Design review of a minibinder against a bacterial four helix bundle protein

The target is a bacterial four helix bundle protein with the sequence: MEKTLKLGDKEYRLHSSLFTIIDYRNVFSTELFSDIKKLEKTKIKKESDLSTAIDTIFRIIYILQRPFNKQSYNDFLMSLDFSILSNHSELENLTNTIGEMLGTFQKGDSPKHPSKSK

The binder starts as: MMSEAELDEKFDKMYEDFEKKKKKYKEKLKKSGGDEEAEKILADYYKAFFSYIIARILHALNYLEEKKKKQ

Predicted structure:
């Protein structure tokens, strides 16, 4: 699946496929859906919890755009302005875009479904 | 303005509200009749999930910022 996402002044071309899961593991040395699962129960009360949650969200955006721009993750982060967290329409578009792209993958840990196309 | 205990109560309510949605999406997925319907249900679930996570981040940011101002 391919989509476009605007964050501030920058526009990102995004791609999701089975490669996305493999690429995430190779780049970050963790599993994409394990990192997503950890967010669900984290109480975000201190700065370390907050930076971890924000990091996971941006790792997802980074890995989806990585097929089109192979900059390092650190360079990707340095190009972002966290003021995007105060823009409700951009945050809504972000959640909608990620949600649609992740909906194409969830076969193993999600509620079971009989179809098997990937 | 908001105490730490009040923030905890807000997060507990947000978690409970999200868990209700999660159960609804699980039931919808059980009843789904094909790949297209399942993909849409999963997309809606992840939209709800990330909305919930971002809302918690924003409330935590606001709490920490206001705490620093009060001294």
């Amino acid at each position: 699946m391919e989509k476009t996402l605007k964050l501030g002044d920058k526009e990102y071309r995004l791609h999701s496929s089975l490669f996305t899961i493999i690429d995430y593991r190779n780049v970050f040395s963790t599993e994409l859906f394990s990192d997503i699962k950890k967010l669900e129960k984290t109480k975000i009360k201190k700065e370390s919890d907050l930076s971890t949650a924000i990091d996971t969200i941006f790792r997802i955006i980074y890995i989806l755009q990585r097929p089109f721009n192979k900059q390092s993750y650190n360079d990707f982060l340095m190009s972002l302005d966290f003021s995007i967290l105060s823009n409700h329409s951009e945050l809504e578009n972000l959640t909608n875009t990620i949600g649609e792209m992740l909906g194409t993958f969830q076969k193993g840990d999600s509620p079971k479904h009989p179809s098997k196309s990937k | 303005m908001m105490s730490e205990a009040e923030l905890d109560e807000k997060f507990d309510k947000m978690y409970e509200d999200f868990e209700k949605k999660k159960k609804k999406y699980k039931e919808k997925l059980k009843k789904s009749g094909g790949d297209e319907e399942a993909e849409k249900i999963l997309a809606d679930y992840y939209k709800a999930f990330f909305s919930y996570i971002i809302a918690r981040i924003l409330h935590a940011l606001n709490y920490l910022e206001e705490k620093k101002k009060k001294q």

The structures and binding effects described here, however plausible, are computed predictions rather than measurements.

The first step makes the binder edits D8W, E19S, A43Q and I53R. Asp8 forms a salt bridge with target Lys45, Glu19 lies near target Glu40, and Ala43 and Ile53 touch target Glu100 and Leu39, respectively. With these edits, predicted binding suffers badly. Arg53 hydrogen-bonds to the target backbone, but the salt bridges from binder positions 8 and 12 disappear, which may outweigh that gain. The starting design remains the parent sequence.

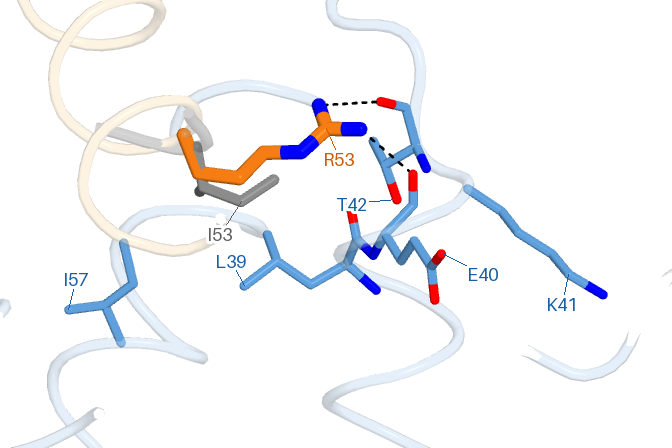
I53R beside target Leu39, Glu40 and Thr42, with the old side chain gray, the new one orange and target residues blue. These views use one predicted model apiece and draw its polar contacts as dashes; the text counts only contacts that most of the models share.

Y46R and F50A change the binder's second helix. Tyr46 touches target Gly99, Leu102 and Gln106, while Phe50 sits among target Ile36, Ile57, Ile60, Ile98 and Leu102. Following these edits, the complex shows greatly impaired binding in the prediction. No reliable arrangement emerges, plausibly because this largely nonpolar patch loses both aromatic rings.

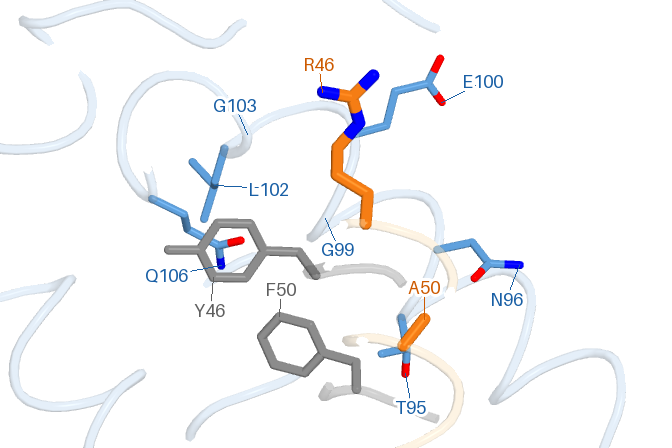
Y46R and F50A near target Thr95, Gly99, Leu102 and Gln106.

Next come F11Y and F49P. Phe11 grazes target Ile44 and Lys45, and Phe49 rests against target Ile36, Leu39 and Glu40. This variant is predicted to lose much of its affinity. Its placement is uncertain, and proline, which cannot donate a backbone hydrogen bond, probably disrupts the second helix.

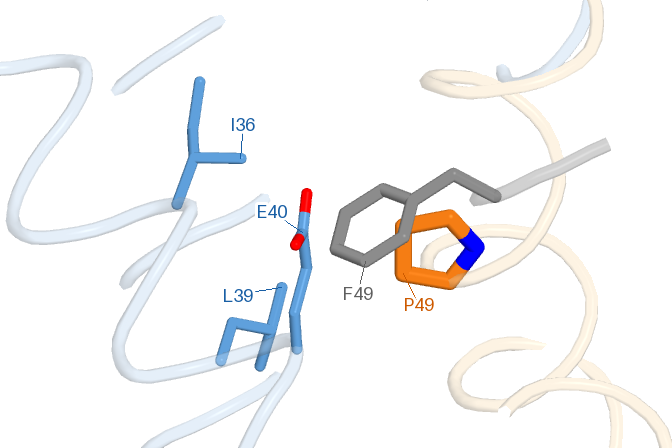
F49P beside target Ile36, Leu39 and Glu40.

S32A, D35G, I53P and R56L are tried together. Ser32 and Asp35 have little or no target contact, Ile53 touches target Leu39, and Arg56 hydrogen-bonds to the backbone of target Thr42. The edits sharply weaken modelled binding. Pro53 and Leu56 reach target Ile57 and Ile44, respectively, but proline and glycine may both destabilize the helix.

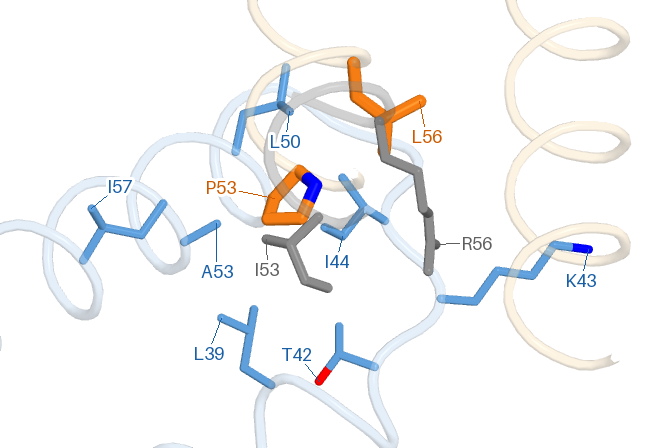
I53P and R56L near target Leu39, Thr42, Ile44 and Ile57.

The next step combines D12L, S32L, Y45N and L58Y. Asp12 pairs with target Lys43, Ser32 has no lasting partner, Tyr45 brushes target Glu40, and Leu58 meets target Leu85 and Leu91. Against the parent sequence, the variant loses heavily on predicted affinity. It cannot be placed reliably, and crowding by Tyr58 or the missing salt bridge could contribute.

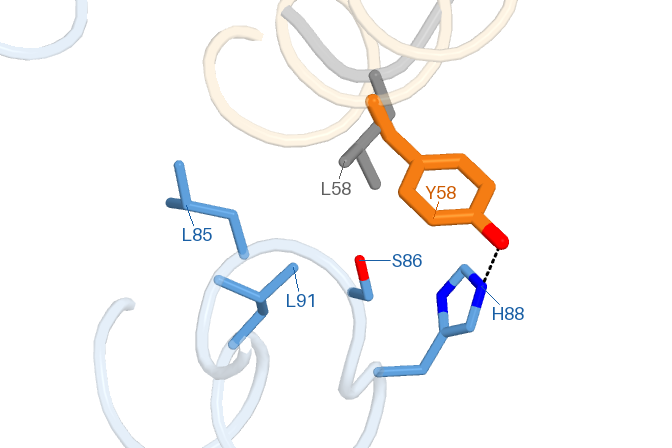
L58Y near target Leu85, His88 and Leu91.

Y46V and I54L replace the ring lying against target Gly99, Leu102 and Gln106 and the isoleucine touching target Leu91 and Thr95. Computed affinity declines steeply from the parent sequence. No dependable complex results, perhaps because valine is too short to cover the surface that tyrosine does.

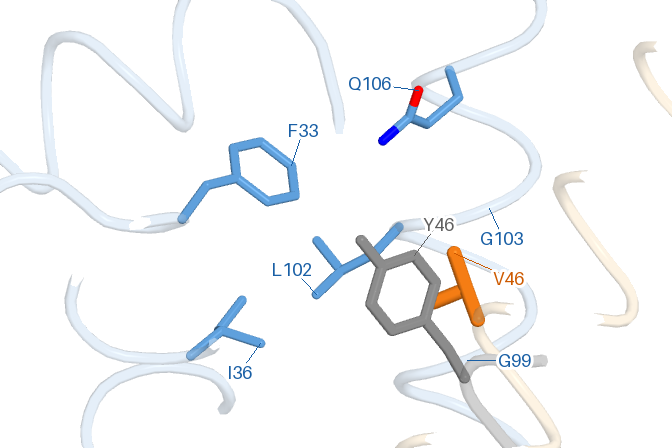
Y46V near target Gly99, Leu102 and Gln106.

E19R and Y46Q reverse the charge near target Glu40 and exchange that same ring for an amide. Here, predicted binding suffers severely. The binder shifts, Arg19 bonds to the backbone of target Glu40, and Gln46 only skims target Gly99 and Gly103. Any relief of charge repulsion seems too small to repay the lost aromatic packing.

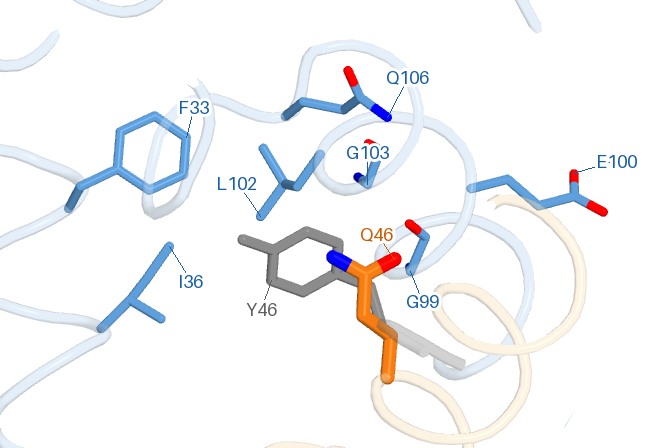
Y46Q near target Gly99, Leu102, Gly103 and Gln106.

L29T, D35N, F49K and R56Y follow. Leu29 and Asp35 make little or no target contact, Phe49 covers target Ile36, Leu39 and Glu40, and Arg56 bonds to target Thr42. After these edits, the modelled complex shows much poorer binding. Its geometry is uncertain, and placing the charge of Lys49 against nonpolar side chains is one possible cause.

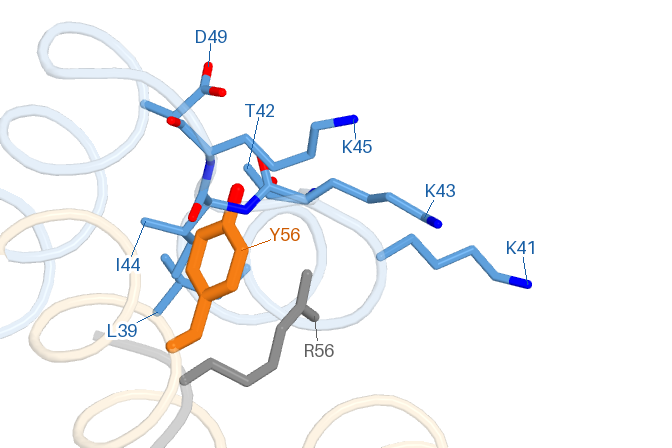
R56Y, laid onto the parent sequence's pose, near target Thr42, Lys43 and Ile44.

Another step makes F11Y, K26W, A43T and I57W. Phe11 grazes target Ile44 and Lys45, Lys26 has no regular partner, Ala43 touches target Glu100, and binder Ile57 meets target Leu50, Ala53 and Ile54. The variant roughly keeps its predicted affinity and is not carried forward. Trp57 reaches target Leu85 and Tyr11 bonds to the backbone of target Ile44, while Phe49 loses target Leu39. A larger side chain appears to fit at binder position 57, though gains and losses may cancel.

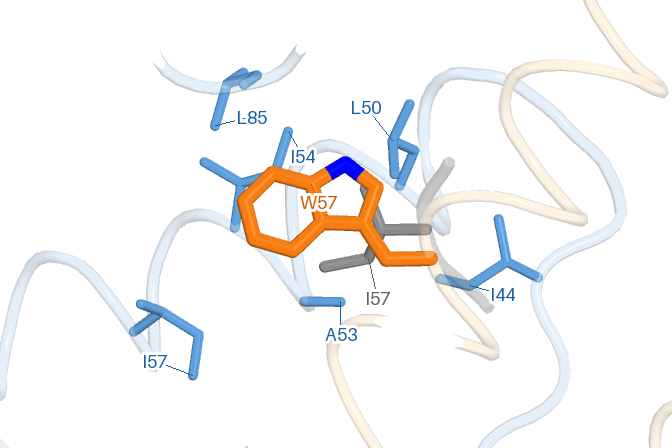
I57W among target Leu50, Ala53, Ile54, Ile57 and Leu85.

L61A and K68R lie toward the end of the second helix, where Leu61 touches target Leu50 and Lys68 pairs with target Glu47. The pair strengthens predicted binding, and both edits enter the parent sequence. Ala61 and Arg68 keep those partners, and binder Leu64 gains target Lys46 and Leu50. The smaller alanine may let the helix settle closer, although neither edit is tested alone.

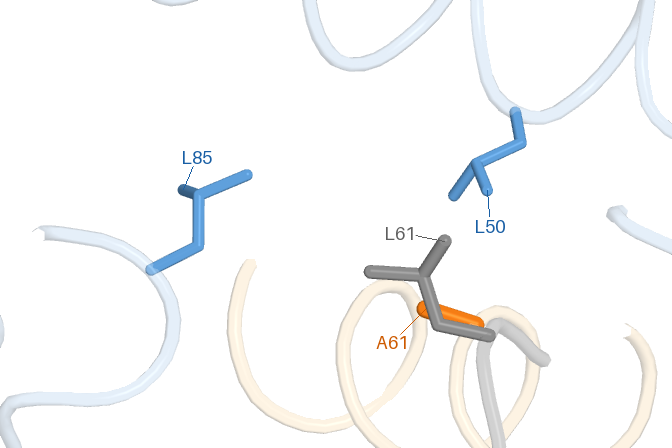
L61A near target Leu50 and Leu85.

M1N, I53K, R56L and A60Y come next. Met1 has no lasting contact, while Ile53, Arg56 and Ala60 meet target Leu39, Thr42 and Ile44, respectively. Against the parent sequence, this variant wins on computed affinity, and all four edits are kept. Lys53 hydrogen-bonds to the backbone of target Leu39 and Thr42, perhaps taking over the role of Arg56. Tyr60 lies along the target loop from Ile44 to Lys46, bonds to its backbone and reaches target Leu50. Both side chains combine nonpolar surface with a hydrogen-bonding tip, which probably suits this exposed backbone.

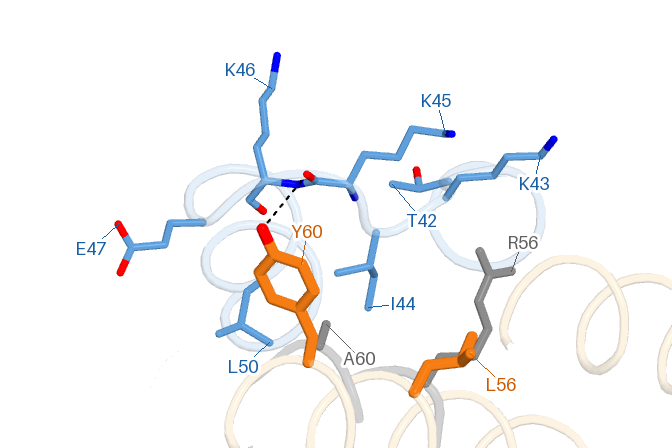
A60Y and R56L beside target Thr42, Ile44, Lys45, Lys46 and Leu50.

A43S and F49Y alter an alanine now just brushing target Gly99, Glu100 and Gly103, and a phenylalanine resting on target Leu39 and Glu40. Expected affinity declines from the parent sequence. Tyr49 adds bonds to the backbone of target Ile36 and Glu40, but binder Tyr15 and Tyr45 lose their hydrogen bonds to the target. Accommodating the new hydroxyl may cost more than it returns.

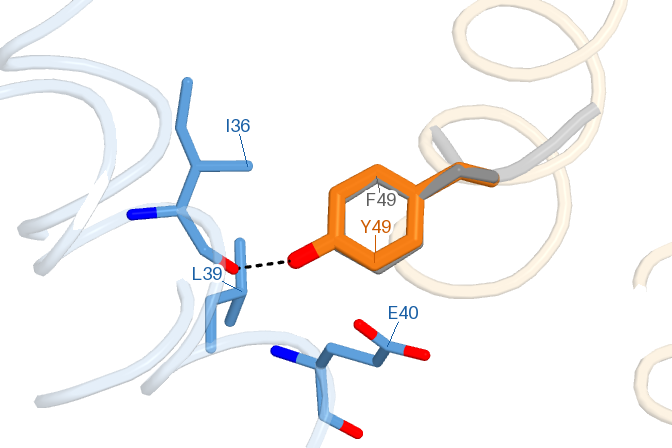
F49Y beside target Ile36, Leu39 and Glu40.

D12Y and Y46Q change Asp12, now without a stable partner, and Tyr46, which covers target Gly99 and Leu102. With this pair, computed binding suffers greatly. The binder finds no reliable placement, again suggesting that the ring at position 46 matters.

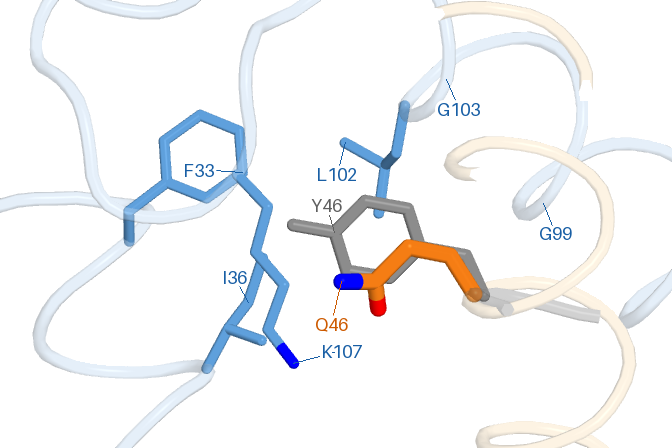
Y46Q, laid onto the parent sequence's pose, near target Gly99, Leu102 and Gly103.

Y15R and F49L span both helices. Tyr15 touches target Lys43 and bonds to the backbone of target Ile44, while Phe49 meets target Leu39 and Glu40. Following these edits, the complex shows improved binding in the prediction, and both are carried forward. Arg15 makes only glancing contact and Leu49 retains target Glu40, while binder Phe18, Ala43 and Tyr46 gain packing on target Glu40, Glu100 and Gly103, respectively. The smaller leucine may allow better seating, or the arginine may complement the nearby negative charge.

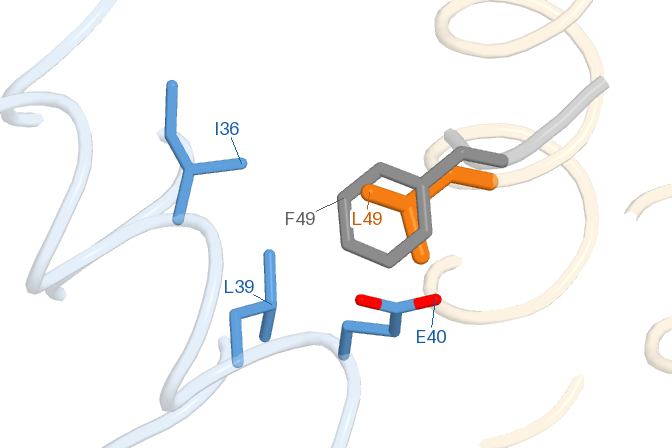
F49L beside target Ile36, Leu39 and Glu40.

F11L and F18Y sit in the first helix, where Phe11 grazes target Ile44 and Phe18 leans on target Glu40. The variant loses a great deal of predicted affinity. Tyr18 adds a hydrogen bond to that glutamate, binder Lys22 stops packing against it, and Leu11 has no lasting target contact. These small changes do not explain so large a loss.

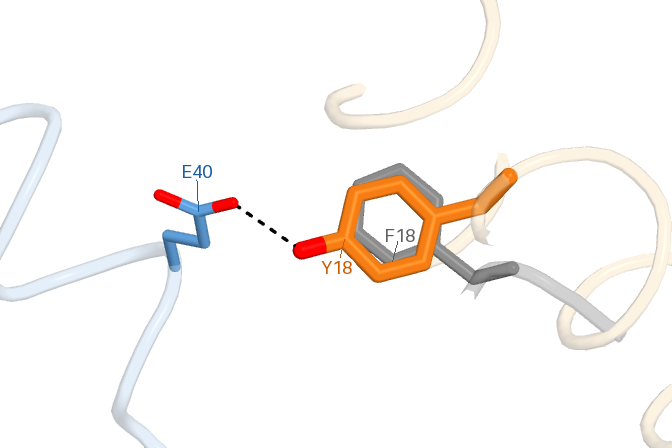
F18Y beside target Glu40.

K13R and F18Y pair the same edit beside target Glu40 with one at Lys13, which has no regular partner. They leave modelled binding about unchanged and are not kept. Tyr18 forms the same hydrogen bond without evident benefit, which points to F11L as the likelier cause of the previous loss.

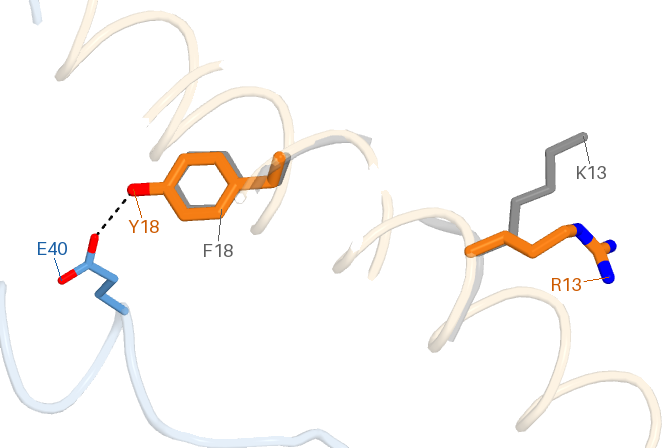
F18Y and K13R, shown with target Glu40.

L29I and L49I swap two leucines for their isomer. Leu29 has no stable target contact, and Leu49 touches target Glu40. Against the parent sequence, the variant loses on predicted affinity. The contacts are unchanged and offer no explanation, though isoleucine's weaker preference for helices could matter.

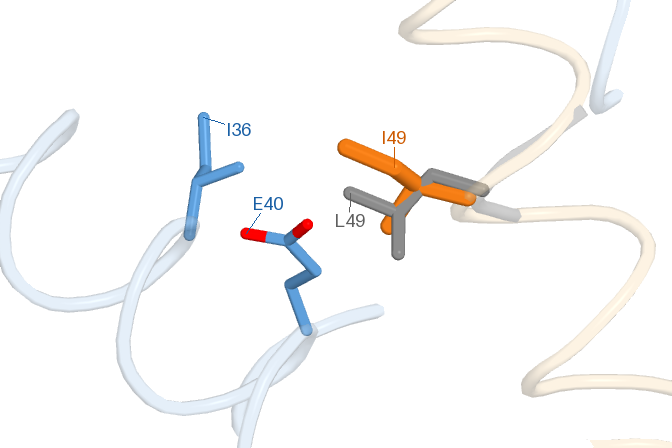
L49I beside target Ile36 and Glu40.

L29K and A43N revisit Leu29 along with Ala43, which rests on target Glu100. Computed affinity falls far below that of the parent sequence. Asn43 keeps that contact and Lys29 gains none, so the interface does not explain the drop. Leu29 may instead support the binder's own fold.

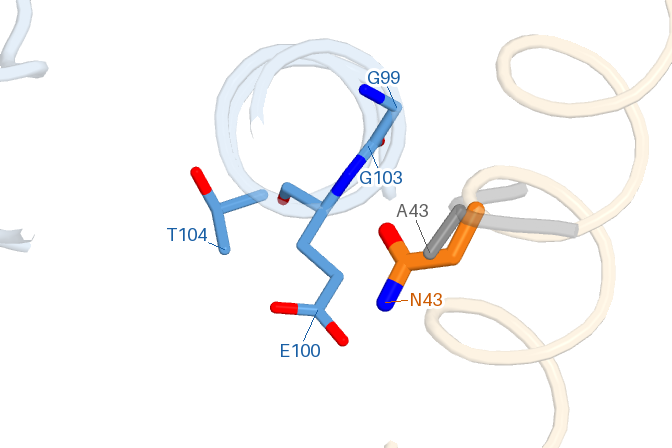
A43N near target Gly99, Glu100, Gly103 and Thr104.

The best design carries M1N, Y15R, F49L, I53K, R56L, A60Y, L61A and K68R. It has a confidently modelled interface and is predicted to bind far better than the starting design. Its sequence is: NMSEAELDEKFDKMREDFEKKKKKYKEKLKKSGGDEEAEKILADYYKALFSYKIALILHYANYLEEKRKKQ

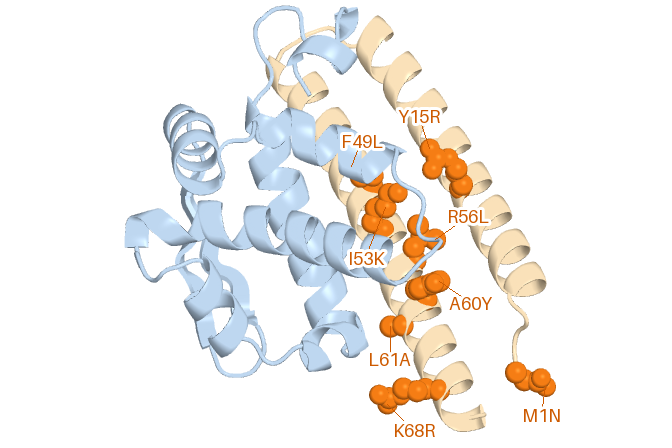
The final complex, with the target pale blue, the binder pale orange and side chains that differ from the start as orange spheres.

The predictions favor a binder whose second helix carries most of the interface. Aromatic Tyr46 and Phe50 cover the patch around target Leu102, while nonpolar binder Ile54, Ile57 and Leu58 meet target Leu91, Leu50 and Leu85, respectively. Lys53 and Tyr60 supply packing and hydrogen bonds along the target backbone between Leu39 and Lys46. Positive charges at binder Lys22 and Lys47 pair with target Glu40 and Glu100. Leucine at binder position 49 and alanine at 61 also belong to the favored combination, though every gain comes from grouped edits.

The predictions argue against proline in the second helix and against replacing binder Tyr46. More tentatively, they favor keeping Leu29 and an aromatic residue at binder position 11, despite little or no target contact, and avoiding lysine, tyrosine or isoleucine at 49. An extra hydrogen bond alone is no assurance of better predicted binding.